# Fitting a minibinder to a cyanobacterial acetyltransferase

How can a small helical protein cover exposed greasy side chains while satisfying the charges beside them? The target, a GCN5-related N-acetyltransferase from Pseudanabaena sp. PCC 7367, poses this problem with strands that mix phenylalanine and leucine with arginine and aspartate, bordered by tryptophan-bearing loops.

Target sequence: MAGKFMTSGELQVTAIATLNEAQMQDLQEIYKTTWWAKERQLPDINLMLQQCDIVVGLCELETNKLVGFTRVLTDYIYRAFIFDVIVAAEMRGKGLGTRLLREVLDHPRLQKVELFQLACLPDMVPFYAKVGFQISTAGMTGMFLKRNTSSNSLKNY

Starting binder, 66 residues: SEEEELAMLMFQQFMDLLEESFNDVFADGDGEDAEEKRQSFLKLYRKIMREFQSNKSFAPFFASFF

Folding the sequences together gives this model.
Amino acid sequence: MAGKFMTSGELQVTAIATLNEAQMQDLQEIYKTTWWAKERQLPDINLMLQQCDIVVGLCELETNKLVGFTRVLTDYIYRAFIFDVIVAAEMRGKGLGTRLLREVLDHPRLQKVELFQLACLPDMVPFYAKVGFQISTAGMTGMFLKRNTSSNSLKNY
Amino acid sequence: SEEEELAMLMFQQFMDLLEESFNDVFADGDGEDAEEKRQSFLKLYRKIMREFQSNKSFAPFFASFF
Repeated sequence: MAGKFMTSGELQVTAIATLNEAQMQDLQEIYKTTWWAKERQLPDINLMLQQCDIVVGLCELETNKLVGFTRVLTDYIYRAFIFDVIVAAEMRGKGLGTRLLREVLDHPRLQKVELFQLACLPDMVPFYAKVGFQISTAGMTGMFLKRNTSSNSLKNY
Repeated sequence: SEEEELAMLMFQQFMDLLEESFNDVFADGDGEDAEEKRQSFLKLYRKIMREFQSNKSFAPFFASFF
């Protein structure tokens, strides 16, 4: 039998740059699935969002529910540090983490940035490597992506 | 705890990245762009330090690191 094709698998999400109050509540629920942010309260999330340079949210098209999130601290010219790359547990395995990173790397305000940096647990290295990040030291989980004159590495994921 | 060990590992990784970045930025000599690059990095560094000071997972390690 010829393989079934991908007619039902397309995820309908949109990228957003700011979160409304309901989406901040969705973010709090996503944070509850993390080990580093599971107890963040809404006032602290609101303050954190006000202090971020770039926010990327992914929302389900029909509900506007937030299902993916990341945030960036940057000088807009040389370096960007990526924090909190997270996807709602029920939406994992659908490419949303890659979409979040693509939104950051292709972000109009970050096109001068030469180096994107993050830290991750060792188990996440293969995921970030598929997007084009490299380990900065052997056995350490610091990773970076140095921007080049072509974005072809991003298109391979 | 396991979560405390993970937080320490992640904090150490971020601090290593910052140290590497600091050394890279401040090793480039005295070209015109060198000072602009240094000032841009220092503004970013302060923002990242604020992140670590305010994050419950990382704040306990901040004082012991410095």

All complexes here are computer models, and all outcomes are predicted rather than measured. Each mutant is compared with the incumbent, the best design so far. Edited residues always belong to the binder, and the residues they contact belong to the target.

## Tryptophan in place of Ser21

Ser21, in the first helix, hydrogen-bonds to target Arg79 and Gln117. Is a large ring worth those bonds?

Prediction: Affinity increases, and this mutant becomes the incumbent. Trp21 lies against Arg79 and Phe81, probably burying enough surface to repay the lost bonds.

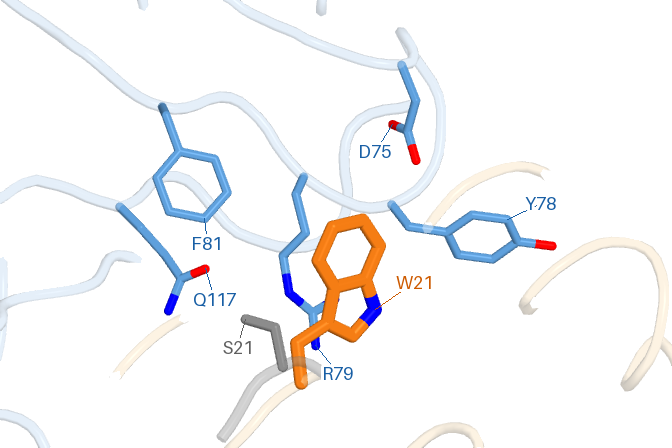
Tryptophan (orange) in place of Ser21 (gray), with target residues including Arg79, Phe81 and Gln117 in blue. Throughout, dashed lines are the polar contacts of just the one model drawn; the text goes by what most predictions agree on, which may be fewer bonds.

## Isoleucine in place of Leu6, phenylalanine of Met10, methionine of Leu44 and Phe58

Leu6 and Met10 touch target Trp35, Leu44 spans Leu73 to Phe81, and Phe58 meets Trp36. Are these hydrophobic shapes interchangeable?

Prediction: Binding is weaker. The binder shifts, Ile6 loses Leu121, Phe10 leaves Trp35, Met44 loses Arg79, and Met58 makes no lasting contact. Shape seems to matter, though no single edit can be blamed.

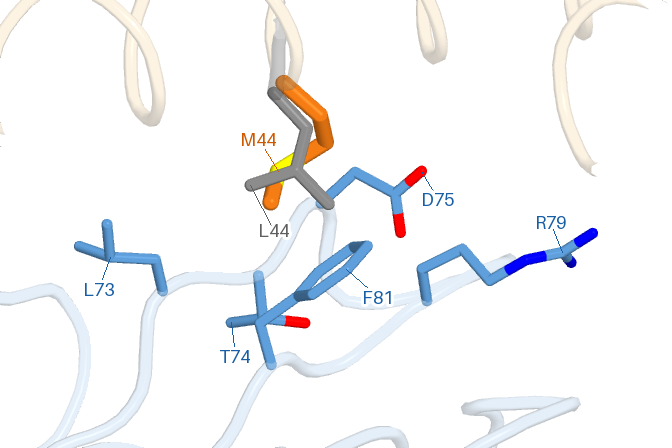
Methionine in place of Leu44, with target Leu73, Arg79 and Phe81.

## Alanine in place of Ile48

Ile48, in the second helix, touches only target Phe81. Can it shrink?

Prediction: The mutant falls far behind, with no reliable binding arrangement. Isoleucine's bulk may seal the hydrophobic interface or support the binder's own fold.

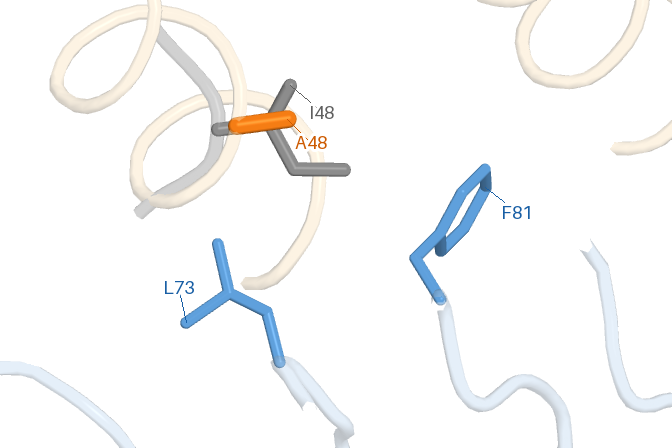
Alanine in place of Ile48, with target Leu73 and Phe81.

## Arginine in place of Lys37

Lys37 rests on target Tyr78. Does the kind of positive group matter?

Prediction: Affinity holds about level, so the incumbent stays. Arginine keeps the contact, suggesting that either long chain can cover the ring.

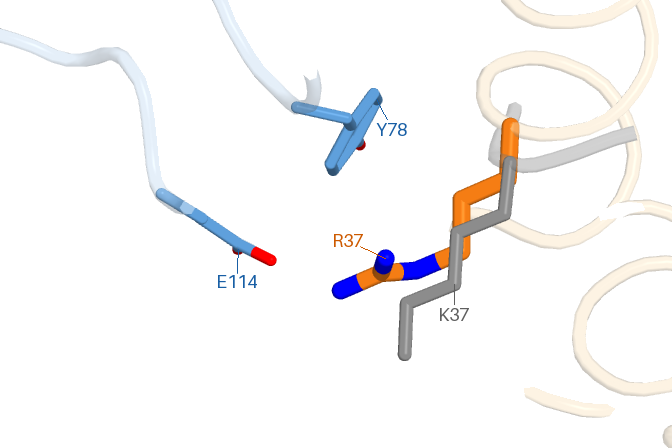
Arginine in place of Lys37, with target Tyr78 and Glu114.

## Arginine in place of Leu6, phenylalanine of Leu17 and Ile48, histidine of Asp24

Leu6 touches target Trp35 and Leu121, Leu17 and Ile48 touch Phe81, and Asp24 pairs with Arg79. What do larger side chains bring?

Prediction: This mutant binds worse. Arg6 keeps both partners and the phenylalanines add contacts, but His24 gives up the salt bridge. That loss or crowding around Phe81 could be responsible.

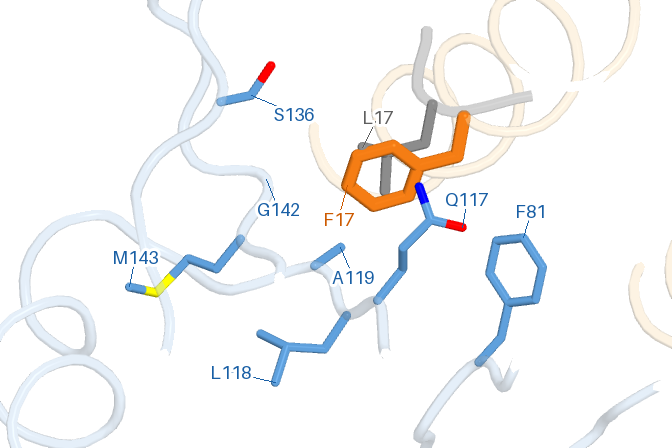
Phenylalanine in place of Leu17, with target Phe81, Gln117, Leu118 and Gly142.

## Asparagine in place of Leu6, glutamate of Asp24

Leu6 lies on target Trp35 and Leu121, while Asp24 bridges to Arg79. How do a polar amide and a longer acid fare?

Prediction: The pair stabilizes the complex and is carried forward. Both keep their partners, and binder Leu9 and Met10 gain contacts with Pro122 and Leu121. Glutamate may reach Arg79 more comfortably, but the edits' contributions cannot be separated.

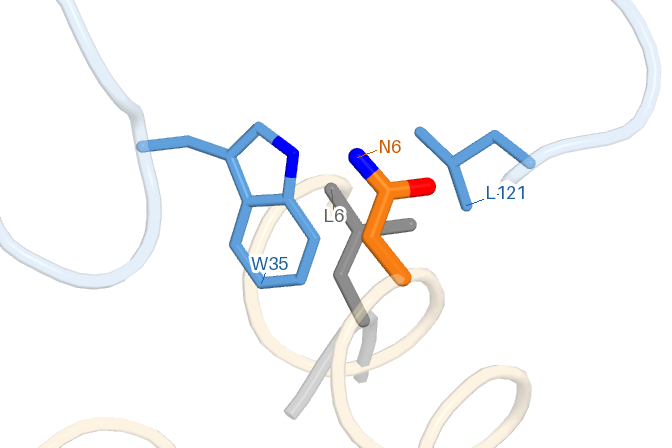
Asparagine in place of Leu6, with target Trp35 and Leu121.

## Asparagine in place of Gln13, alanine of Glu51

Gln13 hydrogen-bonds to the backbone of target Cys120, and Glu51 pairs with Arg40 and Arg71. Will shorter side chains serve?

Prediction: Affinity decreases. Asn13 bonds to Thr141 instead, and Ala51 cannot form salt bridges. Either loss of the original polar partners could explain it.

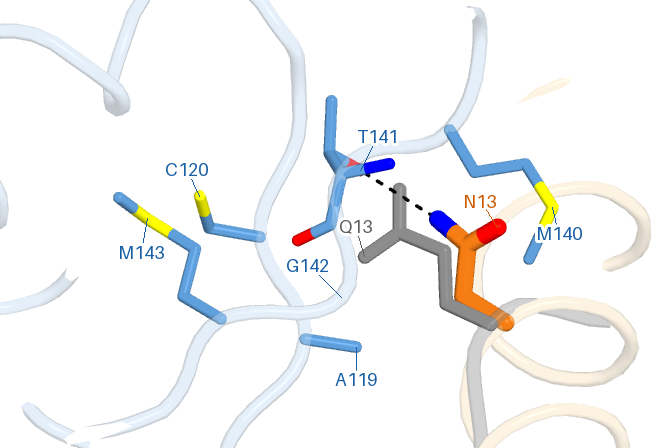
Asparagine in place of Gln13, with target Cys120 and Thr141.

## Isoleucine in place of Phe14, methionine of Leu17, arginine of Glu36 and Lys37

Phe14 touches target Phe81, Phe83 and Ala119, and Leu17 meets Phe81 and Gln117. Lys37 rests on Tyr78, which Glu36 only grazes. What follows from repacking and adding positive charge?

Prediction: The mutant comes out ahead and becomes the incumbent. Ile14 loses Phe83, Met17 adds Gly142, and the arginines' contacts change little. These contacts do not explain the gain.

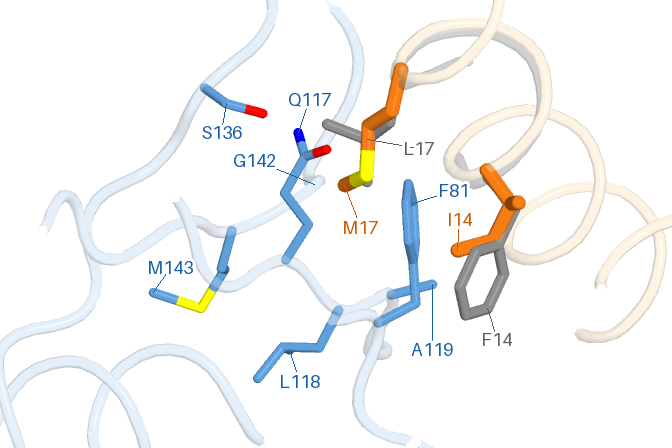
Methionine in place of Leu17 and isoleucine in place of Phe14, with target Phe81, Gln117, Ala119 and Gly142.

## Serine in place of Trp21, glutamate of Arg36

Trp21 now covers target Tyr78 and Arg79, while Arg36 brushes Tyr78. Can the original residues return?

Prediction: Binding is much weaker. Ser21 hydrogen-bonds to Arg79 but leaves Tyr78, and Glu36 remains marginal. Tryptophan's earlier solo gain suggests that its removal matters, though the charge reversal may contribute.

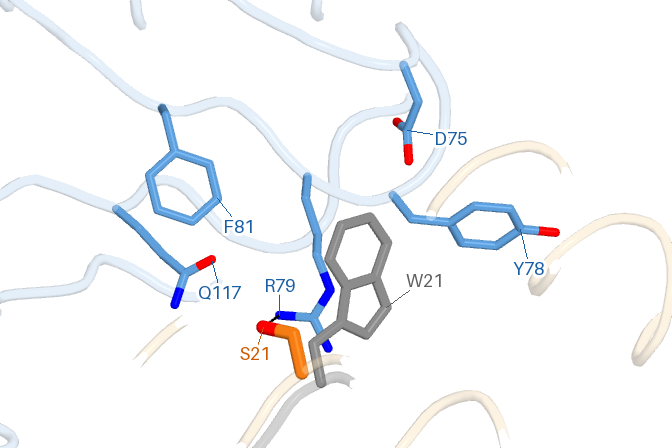
Serine in place of Trp21, with target Tyr78 and Arg79.

## Lysine in place of Arg37

Arg37 lies against target Tyr78. Does this incumbent depend on it?

Prediction: Affinity is essentially unchanged, and arginine stays. Lysine also reaches Tyr78, again suggesting that the two are interchangeable.

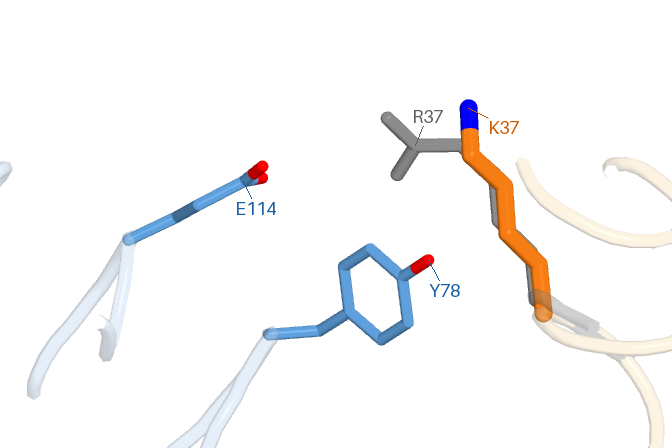
Lysine in place of Arg37, with target Tyr78 and Glu114.

## Glutamate in place of Leu9

Leu9 touches target Pro122. What does a charge do here?

Prediction: Binding is about as strong, and the edit is not kept. Glu9 meets Leu121 instead, probably leaving its carboxylate in water.

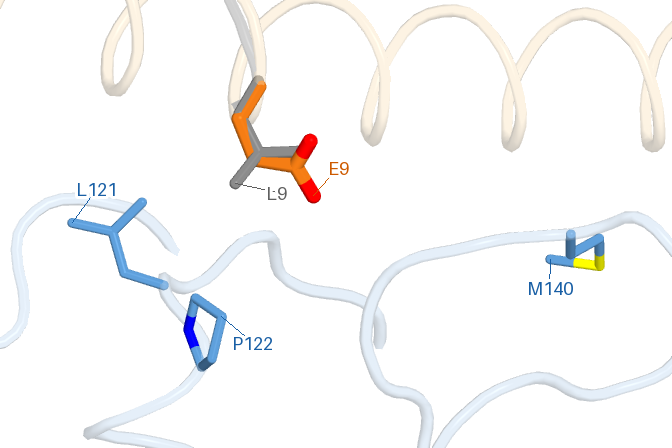
Glutamate in place of Leu9, with target Leu121 and Pro122.

## Asparagine in place of Glu3, phenylalanine of Leu9

Glu3 touches target Trp35 and pairs with Lys38, while Leu9 meets Pro122. What happens with one charge fewer and one ring more?

Prediction: The mutant draws level without displacing the incumbent. Asn3 loses the salt bridge, while Phe9 adds Leu121 and Met140. The effects may be small or may cancel.

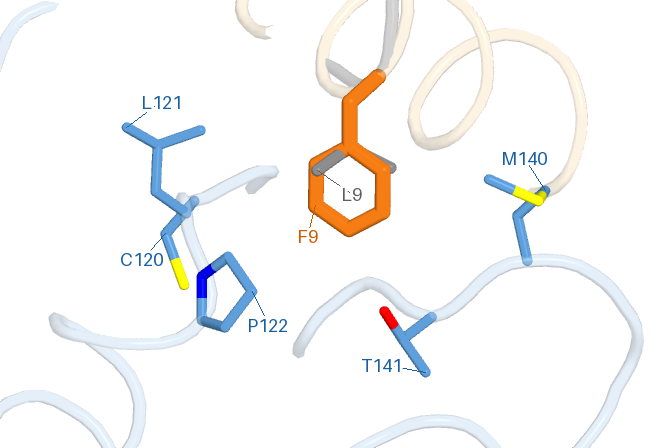
Phenylalanine in place of Leu9, with target Leu121, Pro122 and Met140.

## Phenylalanine in place of Leu9 and Leu44, glutamate of Arg36, aspartate of Asn55

Leu9 touches target Pro122, and Leu44 nestles among Leu73, Thr74, Asp75, Arg79 and Phe81. Arg36 and Asn55 hardly reach the target. How do these rings and acids fare?

Prediction: They greatly destabilize the complex, although Phe9 adds Leu121 and Asp55 pairs with Arg40. Phe44 loses Asp75 and Arg79, suggesting a poor fit. Glu36, still barely in contact, is also suspect, having appeared in another large drop.

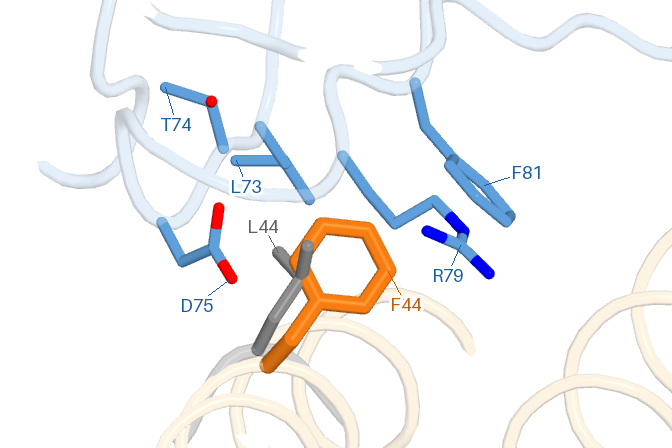
Phenylalanine in place of Leu44, with target Leu73, Asp75, Arg79 and Phe81.

## Serine in place of Leu18, tyrosine of Phe58

Leu18 touches target Phe81, while Phe58 skims Trp35 and Trp36. Is there a place for two hydroxyls?

Prediction: Affinity decreases sharply. Tyr58 settles against Trp35, but Ser18 has no stable partner. Uncovering Phe81 is a plausible cause, though neither edit is tested alone.

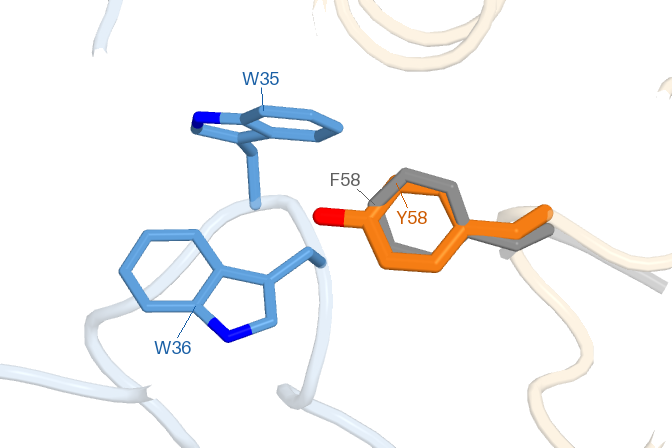
Tyrosine in place of Phe58, with target Trp35 and Trp36.

## Glycine in place of Ala7

Ala7 touches target Trp35. How much does its methyl group count?

Prediction: Binding scarcely changes, and alanine stays. Gly7 nearly loses the contact, which evidently contributes little.

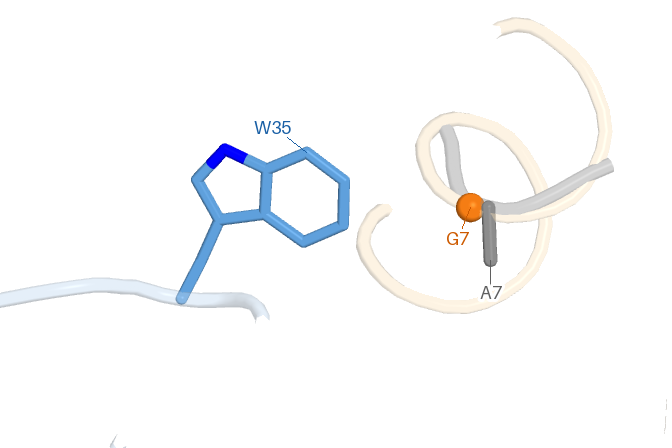
Glycine in place of Ala7, with target Trp35.

## Phenylalanine in place of Leu18, aspartate of Glu24, threonine of Ser40, leucine of Ile48

Leu18 and Ile48 touch target Phe81, Glu24 pairs with Arg79, and Ser40 meets Asp75 and Tyr78. What do conservative edits do together?

Prediction: The mutant comes out behind. Asp24 and Thr40 keep their partners, and Leu48 adds Leu73 and Phe83. However, binder positions 14, 17 and 18 all lose Phe81, which may outweigh the additions.

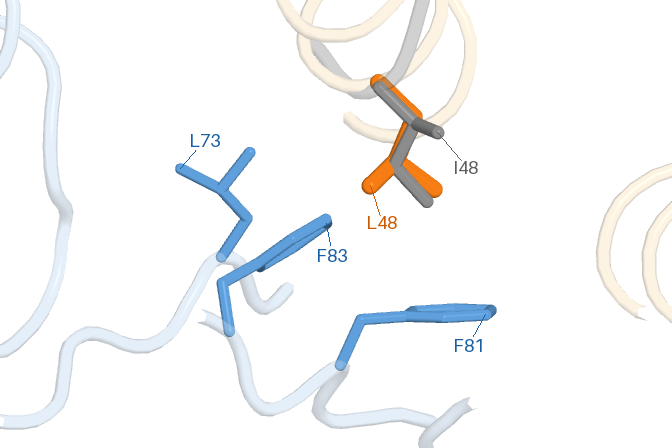
Leucine in place of Ile48, with target Leu73, Phe81 and Phe83.

## Leucine in place of Met17, lysine of Arg37

Met17 touches target Phe81, Gln117 and Gly142, and Arg37 touches Tyr78. Does restoring the originals matter?

Prediction: Affinity stays about the same, as do both sets of contacts, and the incumbent remains. The earlier four-edit gain therefore probably owes more to Ile14, Arg36 or both.

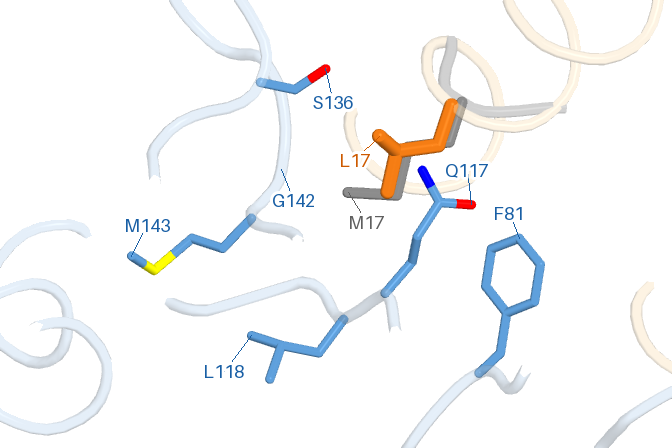
Leucine in place of Met17, with target Phe81, Gln117 and Gly142.

## What this target wants

The best design carries Asn6, Ile14, Met17, Trp21, Glu24, Arg36 and Arg37. It is predicted to bind far better than the start, with a confidently modeled interface.

Final binder: SEEEENAMLMFQQIMDMLEEWFNEVFADGDGEDAERRRQSFLKLYRKIMREFQSNKSFAPFFASFF

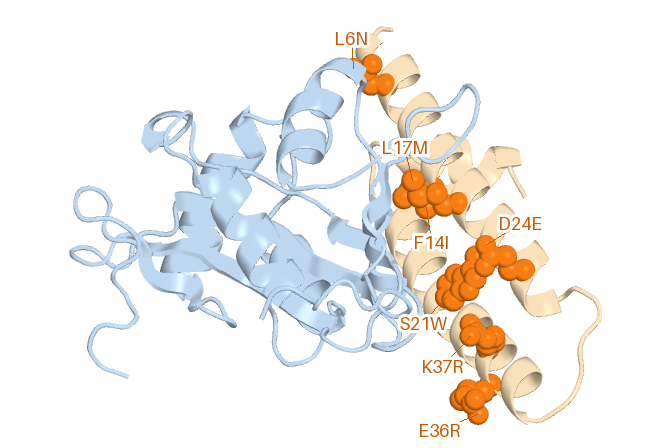
The final complex, with the target pale blue, the binder pale orange and the side chains that differ from the start as orange spheres.

The predictions favor aliphatic side chains around target Phe81, supplied by binder Ile14, Leu18, Leu44, Ile48 and methionine or leucine at 17. They also favor tryptophan at 21, over target Tyr78 and Arg79. Trp21 and Ile48 have the clearest support, from single edits.

Around this core, grouped edits suggest keeping binder Met10 against target Trp35, Gln13 bonded to the Cys120 backbone, Glu24 paired with Arg79 and Glu51 with Arg71. Binder position 37 accepts either lysine or arginine, and positions 7 and 9 tolerate the changes tried.

The predictions argue against shrinking binder residue 21 or 48 and, less certainly, against serine at 18, glutamate at 36 or added aromatic rings around target Phe81.